# Side-chain replacements in a nanobody against a bacterial UPF0311 protein

Target, UPF0311 protein A3D94_09180: MTDPTLRSSHLFTLTLEVDPNMTDLGETPYGRRRIATVTGGSFEGEELRGSVLPSPGGDWLLLRRDGILQLDVRLTLRTDDGHLVYMSYRGMRHGPAWVIEQLNKGEKVDPSQYYFRSTPWFETSSDKYRFLNRIVCVATGRREPTGPVYEVFQIL

Starting nanobody: DVQLVESGGGLVQAGGSLRLSCAASGFTSDNYDSYWGRQAPGKGREWVSGILYDGSFTAYASSVKGRFTISRDNAKNTLYLQMNNLKPEDTALYYCARAAIINYYIVVTYWGQGTQVTVSS

Computed backbone of the complex, before any changes:
Amino acid sequence: MTDPTLRSSHLFTLTLEVDPNMTDLGETPYGRRRIATVTGGSFEGEELRGSVLPSPGGDWLLLRRDGILQLDVRLTLRTDDGHLVYMSYRGMRHGPAWVIEQLNKGEKVDPSQYYFRSTPWFETSSDKYRFLNRIVCVATGRREPTGPVYEVFQIL
Amino acid sequence: DVQLVESGGGLVQAGGSLRLSCAASGFTSDNYDSYWGRQAPGKGREWVSGILYDGSFTAYASSVKGRFTISRDNAKNTLYLQMNNLKPEDTALYYCARAAIINYYIVVTYWGQGTQVTVSS
Repeated sequence: MTDPTLRSSHLFTLTLEVDPNMTDLGETPYGRRRIATVTGGSFEGEELRGSVLPSPGGDWLLLRRDGILQLDVRLTLRTDDGHLVYMSYRGMRHGPAWVIEQLNKGEKVDPSQYYFRSTPWFETSSDKYRFLNRIVCVATGRREPTGPVYEVFQIL
Repeated sequence: DVQLVESGGGLVQAGGSLRLSCAASGFTSDNYDSYWGRQAPGKGREWVSGILYDGSFTAYASSVKGRFTISRDNAKNTLYLQMNNLKPEDTALYYCARAAIINYYIVVTYWGQGTQVTVSS
């Protein structure tokens, strides 16, 4: 074995609906702060699936002075069989200038050209889904016309 | 002050090769990401290939991957596009660009005037 590896298993695909009208606090000592409202969405995976509650969900975005977009997201998930799951994640998105230029124009960009990664955390009182309290996850993100999409993986 | 000048275009038979150059002058730093774009007659602009300021990452549009190679020579302040196995669909005005992210997410982009590439069947 020449290099260590990280084993993971796909948990679900998360699609978010985000209100395009963000609250913009402007420049603060930390960077430019924008707050996006999550209005809904869905998640689909082998072990669980369901919807994203429309309230209270949001992303407390920070646009850093070095060109990195930081995400700080809090969501409530409802499974198709009625269980509630709190999900939160922090993440980053950055890429070459030509990628940012295209994304700012609303153009499609191959996700392999940019970095969009996050670290989801889960919390639930559900007996059925309590394994979510005991895992560490990573996710890859991509921008779609309708909103962000994440592929969420548990580390094994 | 800043200038990008493309060269190396021309008329070539399908299956042929061309090497485009883009000479940069007037830039005070080397922290610009660079890319090639093209515009075919009657079509919008198309991003073709990009390279990071330090050369550590390159990317290609799917229509040119495997046929085109982007490179840069920072000592000569020049960007290159080696185009092999050219097809009539590659006929376009090719232009180079330099871009930098400023003030968080604002992109400032400088373009050249372009060099015509015509591929005959």

The site has two patches. On one, target Pro96, Ala97, Trp98 and Ile100 offer a nonpolar surface flanked by Glu101, Asn104 and Gln113, met by all three of the binder's CDR loops and its framework Trp47. On the other, target Glu27, Gly31, Arg32, Leu63, Arg64 and Arg65 surround the binder's CDR3 Tyr104.

Nothing here is measured; all structures and outcomes are computed. Numbering is sequential along each chain, without an antibody scheme. Each trial makes replacements in the reference, the best binder so far, initially the starting nanobody.

## Trial 1

The Y35R/A59V variant is predicted to bind far less avidly than the reference. Binder Tyr35 in CDR1 lies against target Trp98 and hydrogen-bonds to Glu101, while binder Ala59 in CDR2 meets target Gln113. The variant has no reliable modelled position. Arginine could pair with glutamate, but may substitute poorly for the ring.

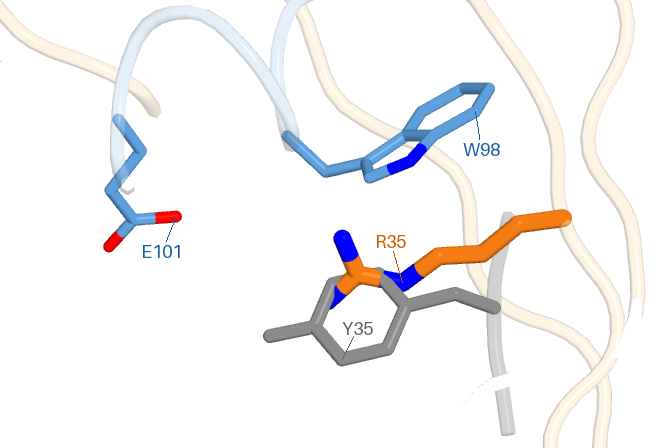
Y35R near target Trp98 and Glu101, with the old side chain gray, the new one orange and target residues blue. Throughout, dashed lines are the polar contacts of just the one model drawn; the description keeps to bonds found in a majority of the models.

## Trial 2

As I read the prediction, S29F/L52A/A100R/I106V is a large loss for binding. Binder Leu52 in CDR2 covers target Pro96, binder Ala100 in CDR3 grazes target Ala97, and the other two positions lack steady contacts. No convincing complex emerges. Alanine may leave the proline uncovered, but the four effects cannot be separated.

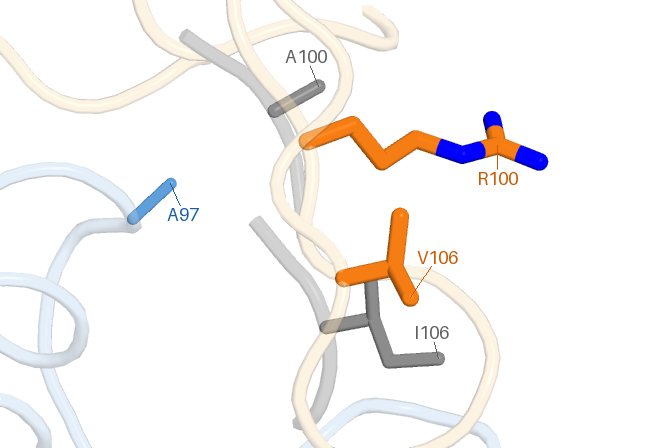
I106V and A100R, with target Ala97.

## Trial 3

With Y104F/Y105R applied, predicted binding is greatly reduced. Binder Tyr104 hydrogen-bonds to target Glu27 and Arg65, and its neighbor Tyr105 rests on target Leu63. The variant's placement is uncertain. Phenylalanine lacks the hydrogen-bonding hydroxyl, and arginine brings positive charge toward an arginine-rich patch; either could hurt.

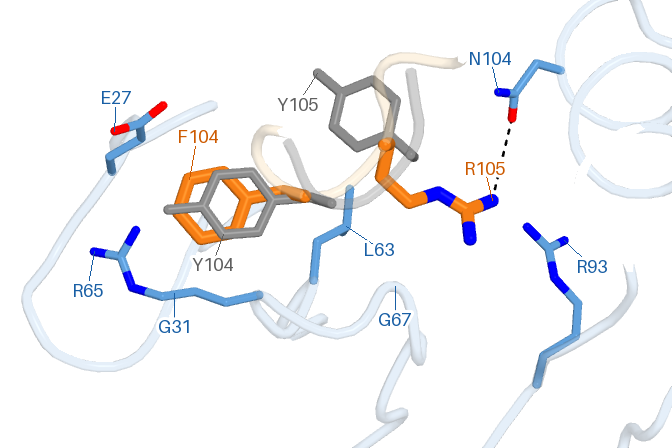
Y104F and Y105R, with target residues including Glu27, Leu63, Arg65 and Asn104.

## Trial 4

Variant Y35F/G50L/Y104H/Y105E is modelled as strongly affinity-lowering. It alters three contacting tyrosines and enlarges binder Gly50 in CDR2, which just reaches target Trp98. No dependable new contacts can be read. Crowding may contribute, as may losing the hydroxyl that bonds to target Glu101.

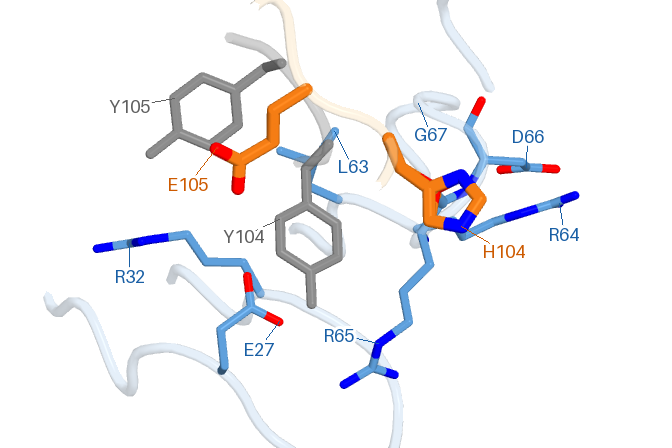
Y104H and Y105E, with target residues including Glu27, Arg32, Leu63 and Arg65.

## Trial 5

For D33I/L52V/F57L/Y105W, computed binding deteriorates sharply relative to the reference. Binder Asp33 in CDR1 hydrogen-bonds to the backbone of target Ala97, which an isoleucine side chain cannot do. Binder Leu52 and Phe57 in CDR2 both cover target Pro96, and both shrink. Without a trustworthy complex, these remain possible causes, alongside the bulkier tryptophan.

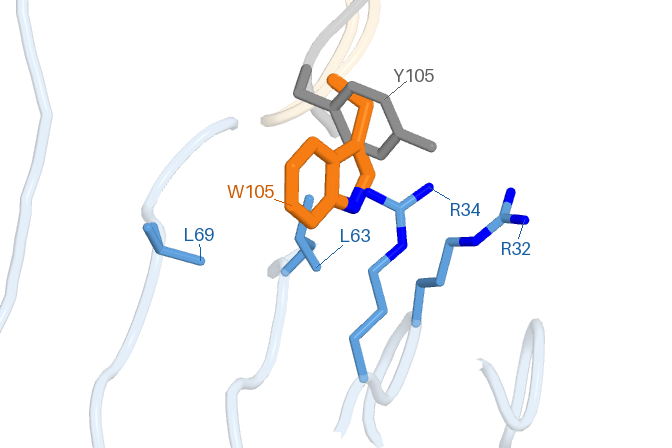
Y105W laid onto the earlier design's pose, with target Arg32, Arg34, Leu63 and Leu69.

## Trial 6

D33G/Y105S is expected to strongly disfavor complex formation. Glycine removes the side chain that bonds to target Ala97 and leans on Trp98, while serine removes the ring over target Leu63. The variant cannot be placed reliably, perhaps because both patches lose support together.

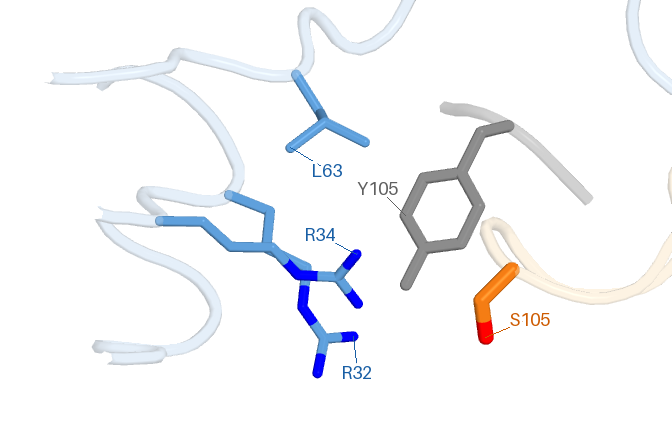
Y105S laid onto the earlier design's pose, with target Arg32, Arg34 and Leu63.

## Trial 7

The G50F/Y104W variant is predicted to bind much less avidly than the reference. Binder Gly50 sits near target Trp98, and binder Tyr104 is already closely surrounded. No clear binding arrangement results, and one or both positions may lack room for the added bulk.

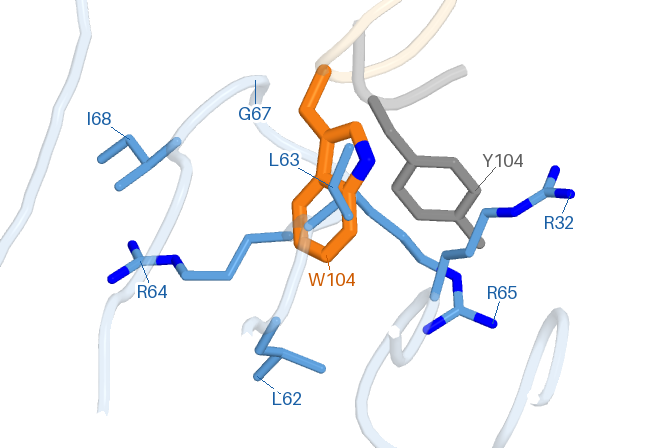
Y104W laid onto the earlier design's pose, with target residues including Arg32, Leu63, Arg64 and Arg65.

## Trial 8

I read L52I/V108E as a predicted gain for binding. Binder Leu52 contacts target Pro96, whereas Ile52 reaches both that proline and target Trp98. Branching nearer the backbone may suit these two rings. CDR3 position 108 has no steady contact before or after, although an indirect contribution is possible. Both replacements enter the reference.

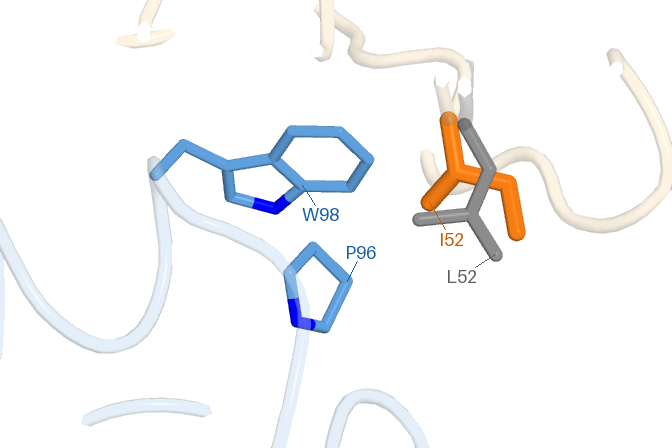
L52I, with target Pro96 and Trp98.

## Trial 9

With A100K/Y105G applied, modelled binding is enhanced. In the current reference, binder Tyr105 contacts target Leu63 and hydrogen-bonds to Arg34. Glycine gives up both but keeps the backbone hydrogen bond to target Asn104. Binder Lys100, like the alanine, only brushes target Ala97. The contacts do not explain the gain; glycine may ease the loop's conformation. Both replacements are carried forward.

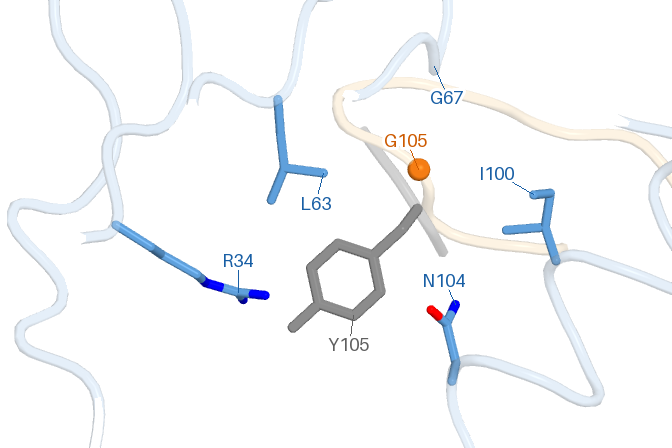
Y105G, with target residues including Arg34, Leu63 and Asn104.

## Trial 10

Variant S34K/I51Q/F57M/N103S is computed to be strongly affinity-lowering. Binder Phe57 spans target Pro96, Trp98 and Gln113, but methionine retains only the proline. Binder positions 34 and 51 still skim target Trp98, while 103 loses its faint contact with target Arg65. Elsewhere, binder Ala59 and Tyr104 lose packing with target Gln113 and Arg64, respectively. The broad ring may help seat the whole binder, though its effect is not isolated.

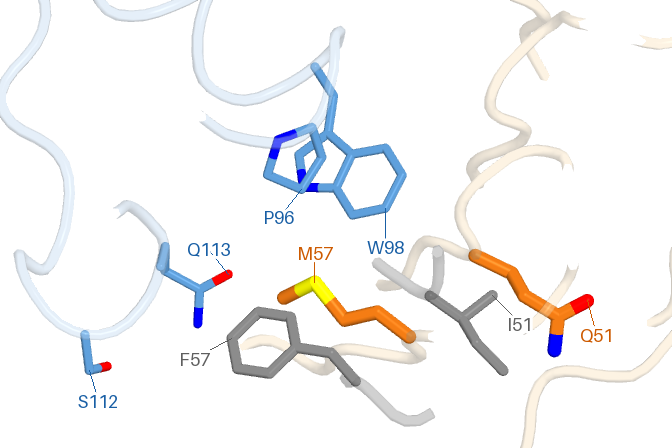
F57M and I51Q, with target Pro96, Trp98, Ser112 and Gln113.

## Trial 11

For D33E/Y35N/I52L/A99K, predicted binding falls far below the reference. Binder Asp33, Tyr35 and Ile52 all press on target Trp98, and binder Ala99 lightly meets target Ala97. The new complex is uncertain. Lengthening one hydrogen-bonding side chain and shortening another may upset their bonds to target Ala97 and Glu101.

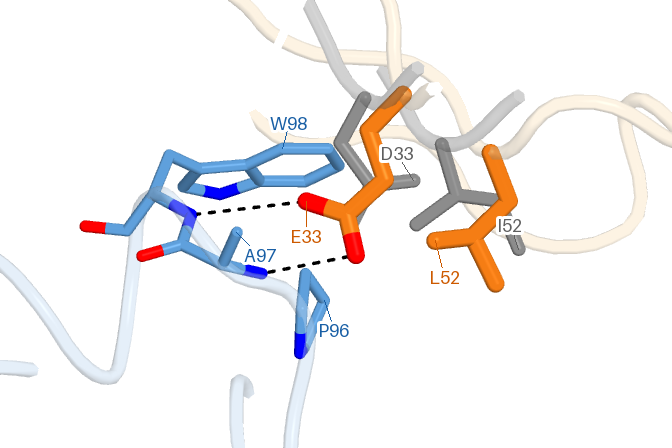
D33E and I52L, with target Pro96, Ala97 and Trp98.

## Trial 12

K100Q/G105T is predicted to disfavor complex formation heavily. Binder position 100 still grazes target Ala97, and binder Thr105 keeps the backbone bond to target Asn104, so the contacts offer no explanation. Branched threonine may strain CDR3, or the lysine's charge may matter.

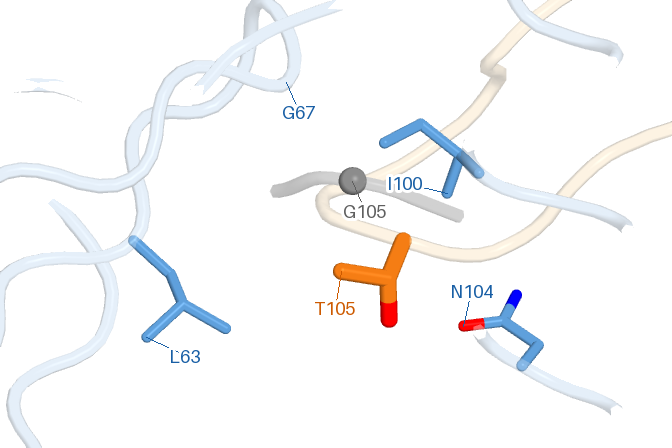
G105T, with target Leu63, Gly67, Ile100 and Asn104.

## Trial 13

The D30N/I101V/N103K/I106G variant is expected to bind more avidly than the reference. In CDR3, Val101 keeps target Ala97 and Ile100 and adds Gly67. Binder Lys103 lies against target Arg65, which asparagine hardly reaches; since both are positive, their hydrocarbon segments probably make the contact. Binder Gly106 now brushes target Asn104, while CDR1 position 30 still lacks a steady contact. All four join the reference, with no single one credited.

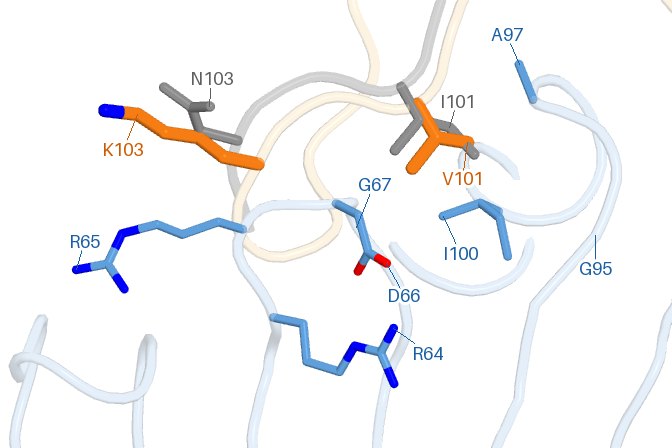
I101V and N103K, with target residues including Arg65, Gly67, Ala97 and Ile100.

## Trial 14

The way I see it, Y35F/F57H/Y104H/G106F is a large predicted loss for binding. Reference Tyr104 now hydrogen-bonds to target Arg65 and, backbone to backbone, to Arg64. The variant finds no convincing position. Histidines may be too small and polar to replace the two rings, Phe35 cannot hydrogen-bond to target Glu101, and Phe106 may crowd CDR3.

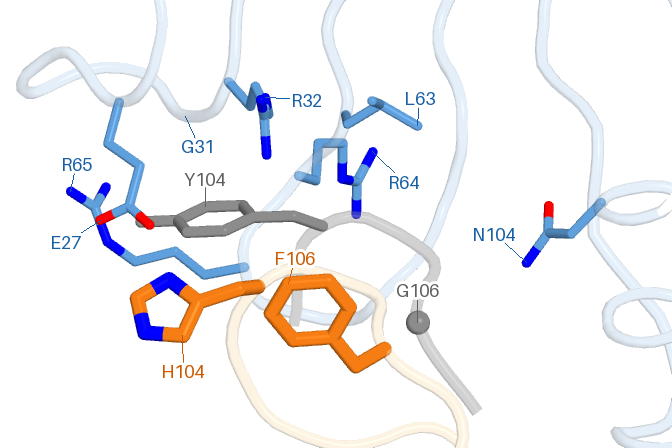
Y104H and G106F laid onto the earlier design's pose, with target residues including Arg32, Arg64, Arg65 and Asn104.

## Trial 15

With A59V/Y104L applied, computed binding is greatly reduced. Leucine lacks the flat ring and hydroxyl that binder Tyr104 presents around target Arg32 and Arg65, and valine adds bulk beside target Gln113. No reliable complex forms, as with A59V in trial 1, so either replacement could be responsible.

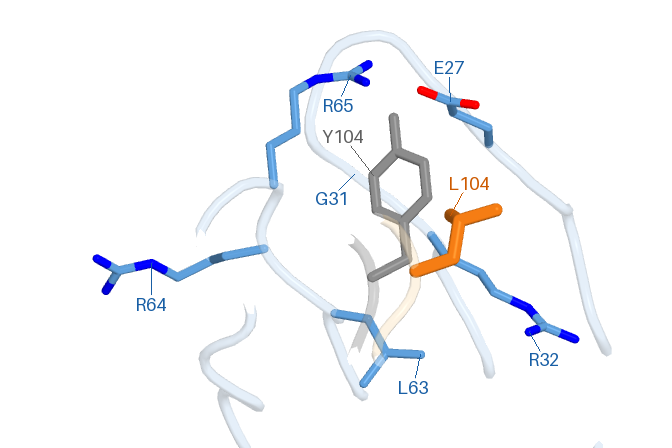
Y104L, with target Glu27, Gly31, Arg32, Leu63, Arg64 and Arg65.

## Trial 16

Variant A99G/V101I is modelled as affinity-lowering. Binder Ile101 touches the same target residues as valine, namely Gly67, Ala97 and Ile100, and binder position 99 still skims target Ala97. The contacts leave the loss unexplained, but show that reaching target Gly67 does not require valine.

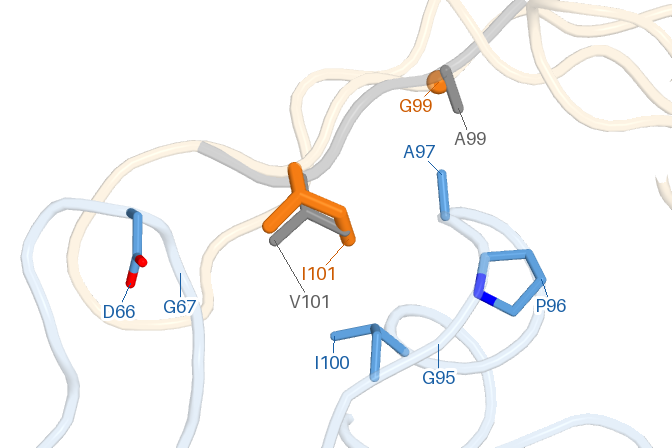
V101I and A99G, with target residues including Gly67, Ala97 and Ile100.

## Trial 17

For I51Y/I102H, predicted binding deteriorates steeply relative to the reference. Binder Ile51 in CDR2 and Ile102 in CDR3 make only marginal contact, with target Trp98 and Gly67 respectively, yet the variant has no dependable placement. Such light contacts explain little; the isoleucines may instead support the loops' shapes.

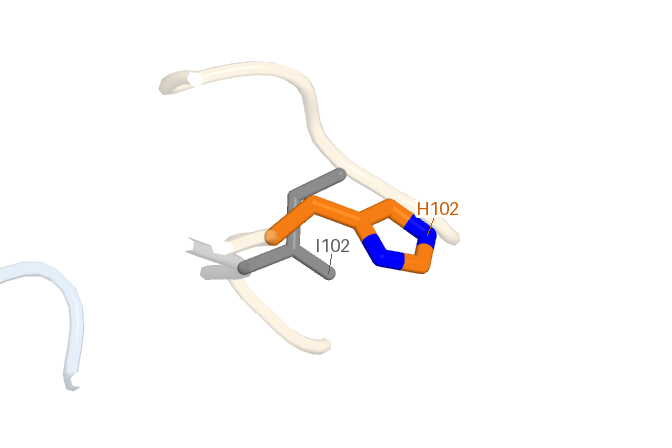
I102H, with no target residue close enough to be drawn.

## The resulting design

The best design overall comes from trial 13: DVQLVESGGGLVQAGGSLRLSCAASGFTSNNYDSYWGRQAPGKGREWVSGIIYDGSFTAYASSVKGRFTISRDNAKNTLYLQMNNLKPEDTALYYCARAKVIKYGGVETYWGQGTQVTVSS

It carries D30N, L52I, A100K, I101V, N103K, Y105G, I106G and V108E. Its predicted binding is far better than the starting nanobody's, and its interface is modelled with confidence.

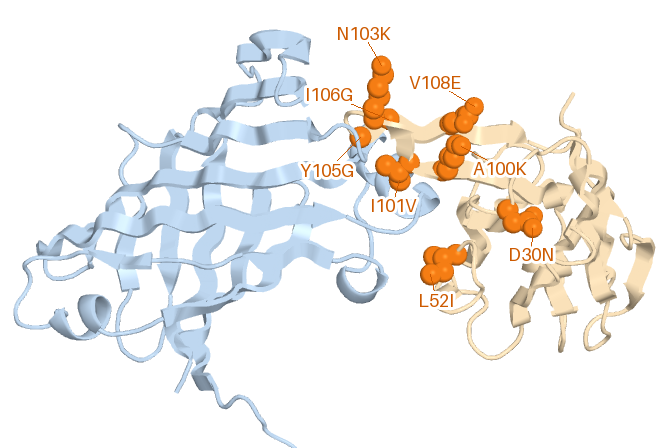
The whole final complex, target pale blue and binder pale orange, with side chains that differ from the start as orange spheres.

## What this target wants

The predictions favor aromatic and branched nonpolar cover over target Pro96 and Trp98, supplied by binder Tyr35, Trp47, Ile52 and Phe57, with small Ala59 beside target Gln113. Binder Val101 and Val107 extend this cover to target Ile100. Polar partners complete the patch: binder Asp33 for the backbone of target Ala97, and binder Tyr35 and Thr109 for target Glu101.

At the arginine-rich patch, they favor tyrosine at binder position 104, offering both a ring and a hydroxyl. Beside it, binder Lys103 lies against target Arg65, and binder Gly105 bonds to target Asn104 without needing a side chain.

They argue against replacing binder Asp33, Tyr35, Phe57 or Tyr104, and against enlarging Gly50, Ala59 or Gly105. Every trial combines replacements, so these warnings rest on shared outcomes rather than isolated effects.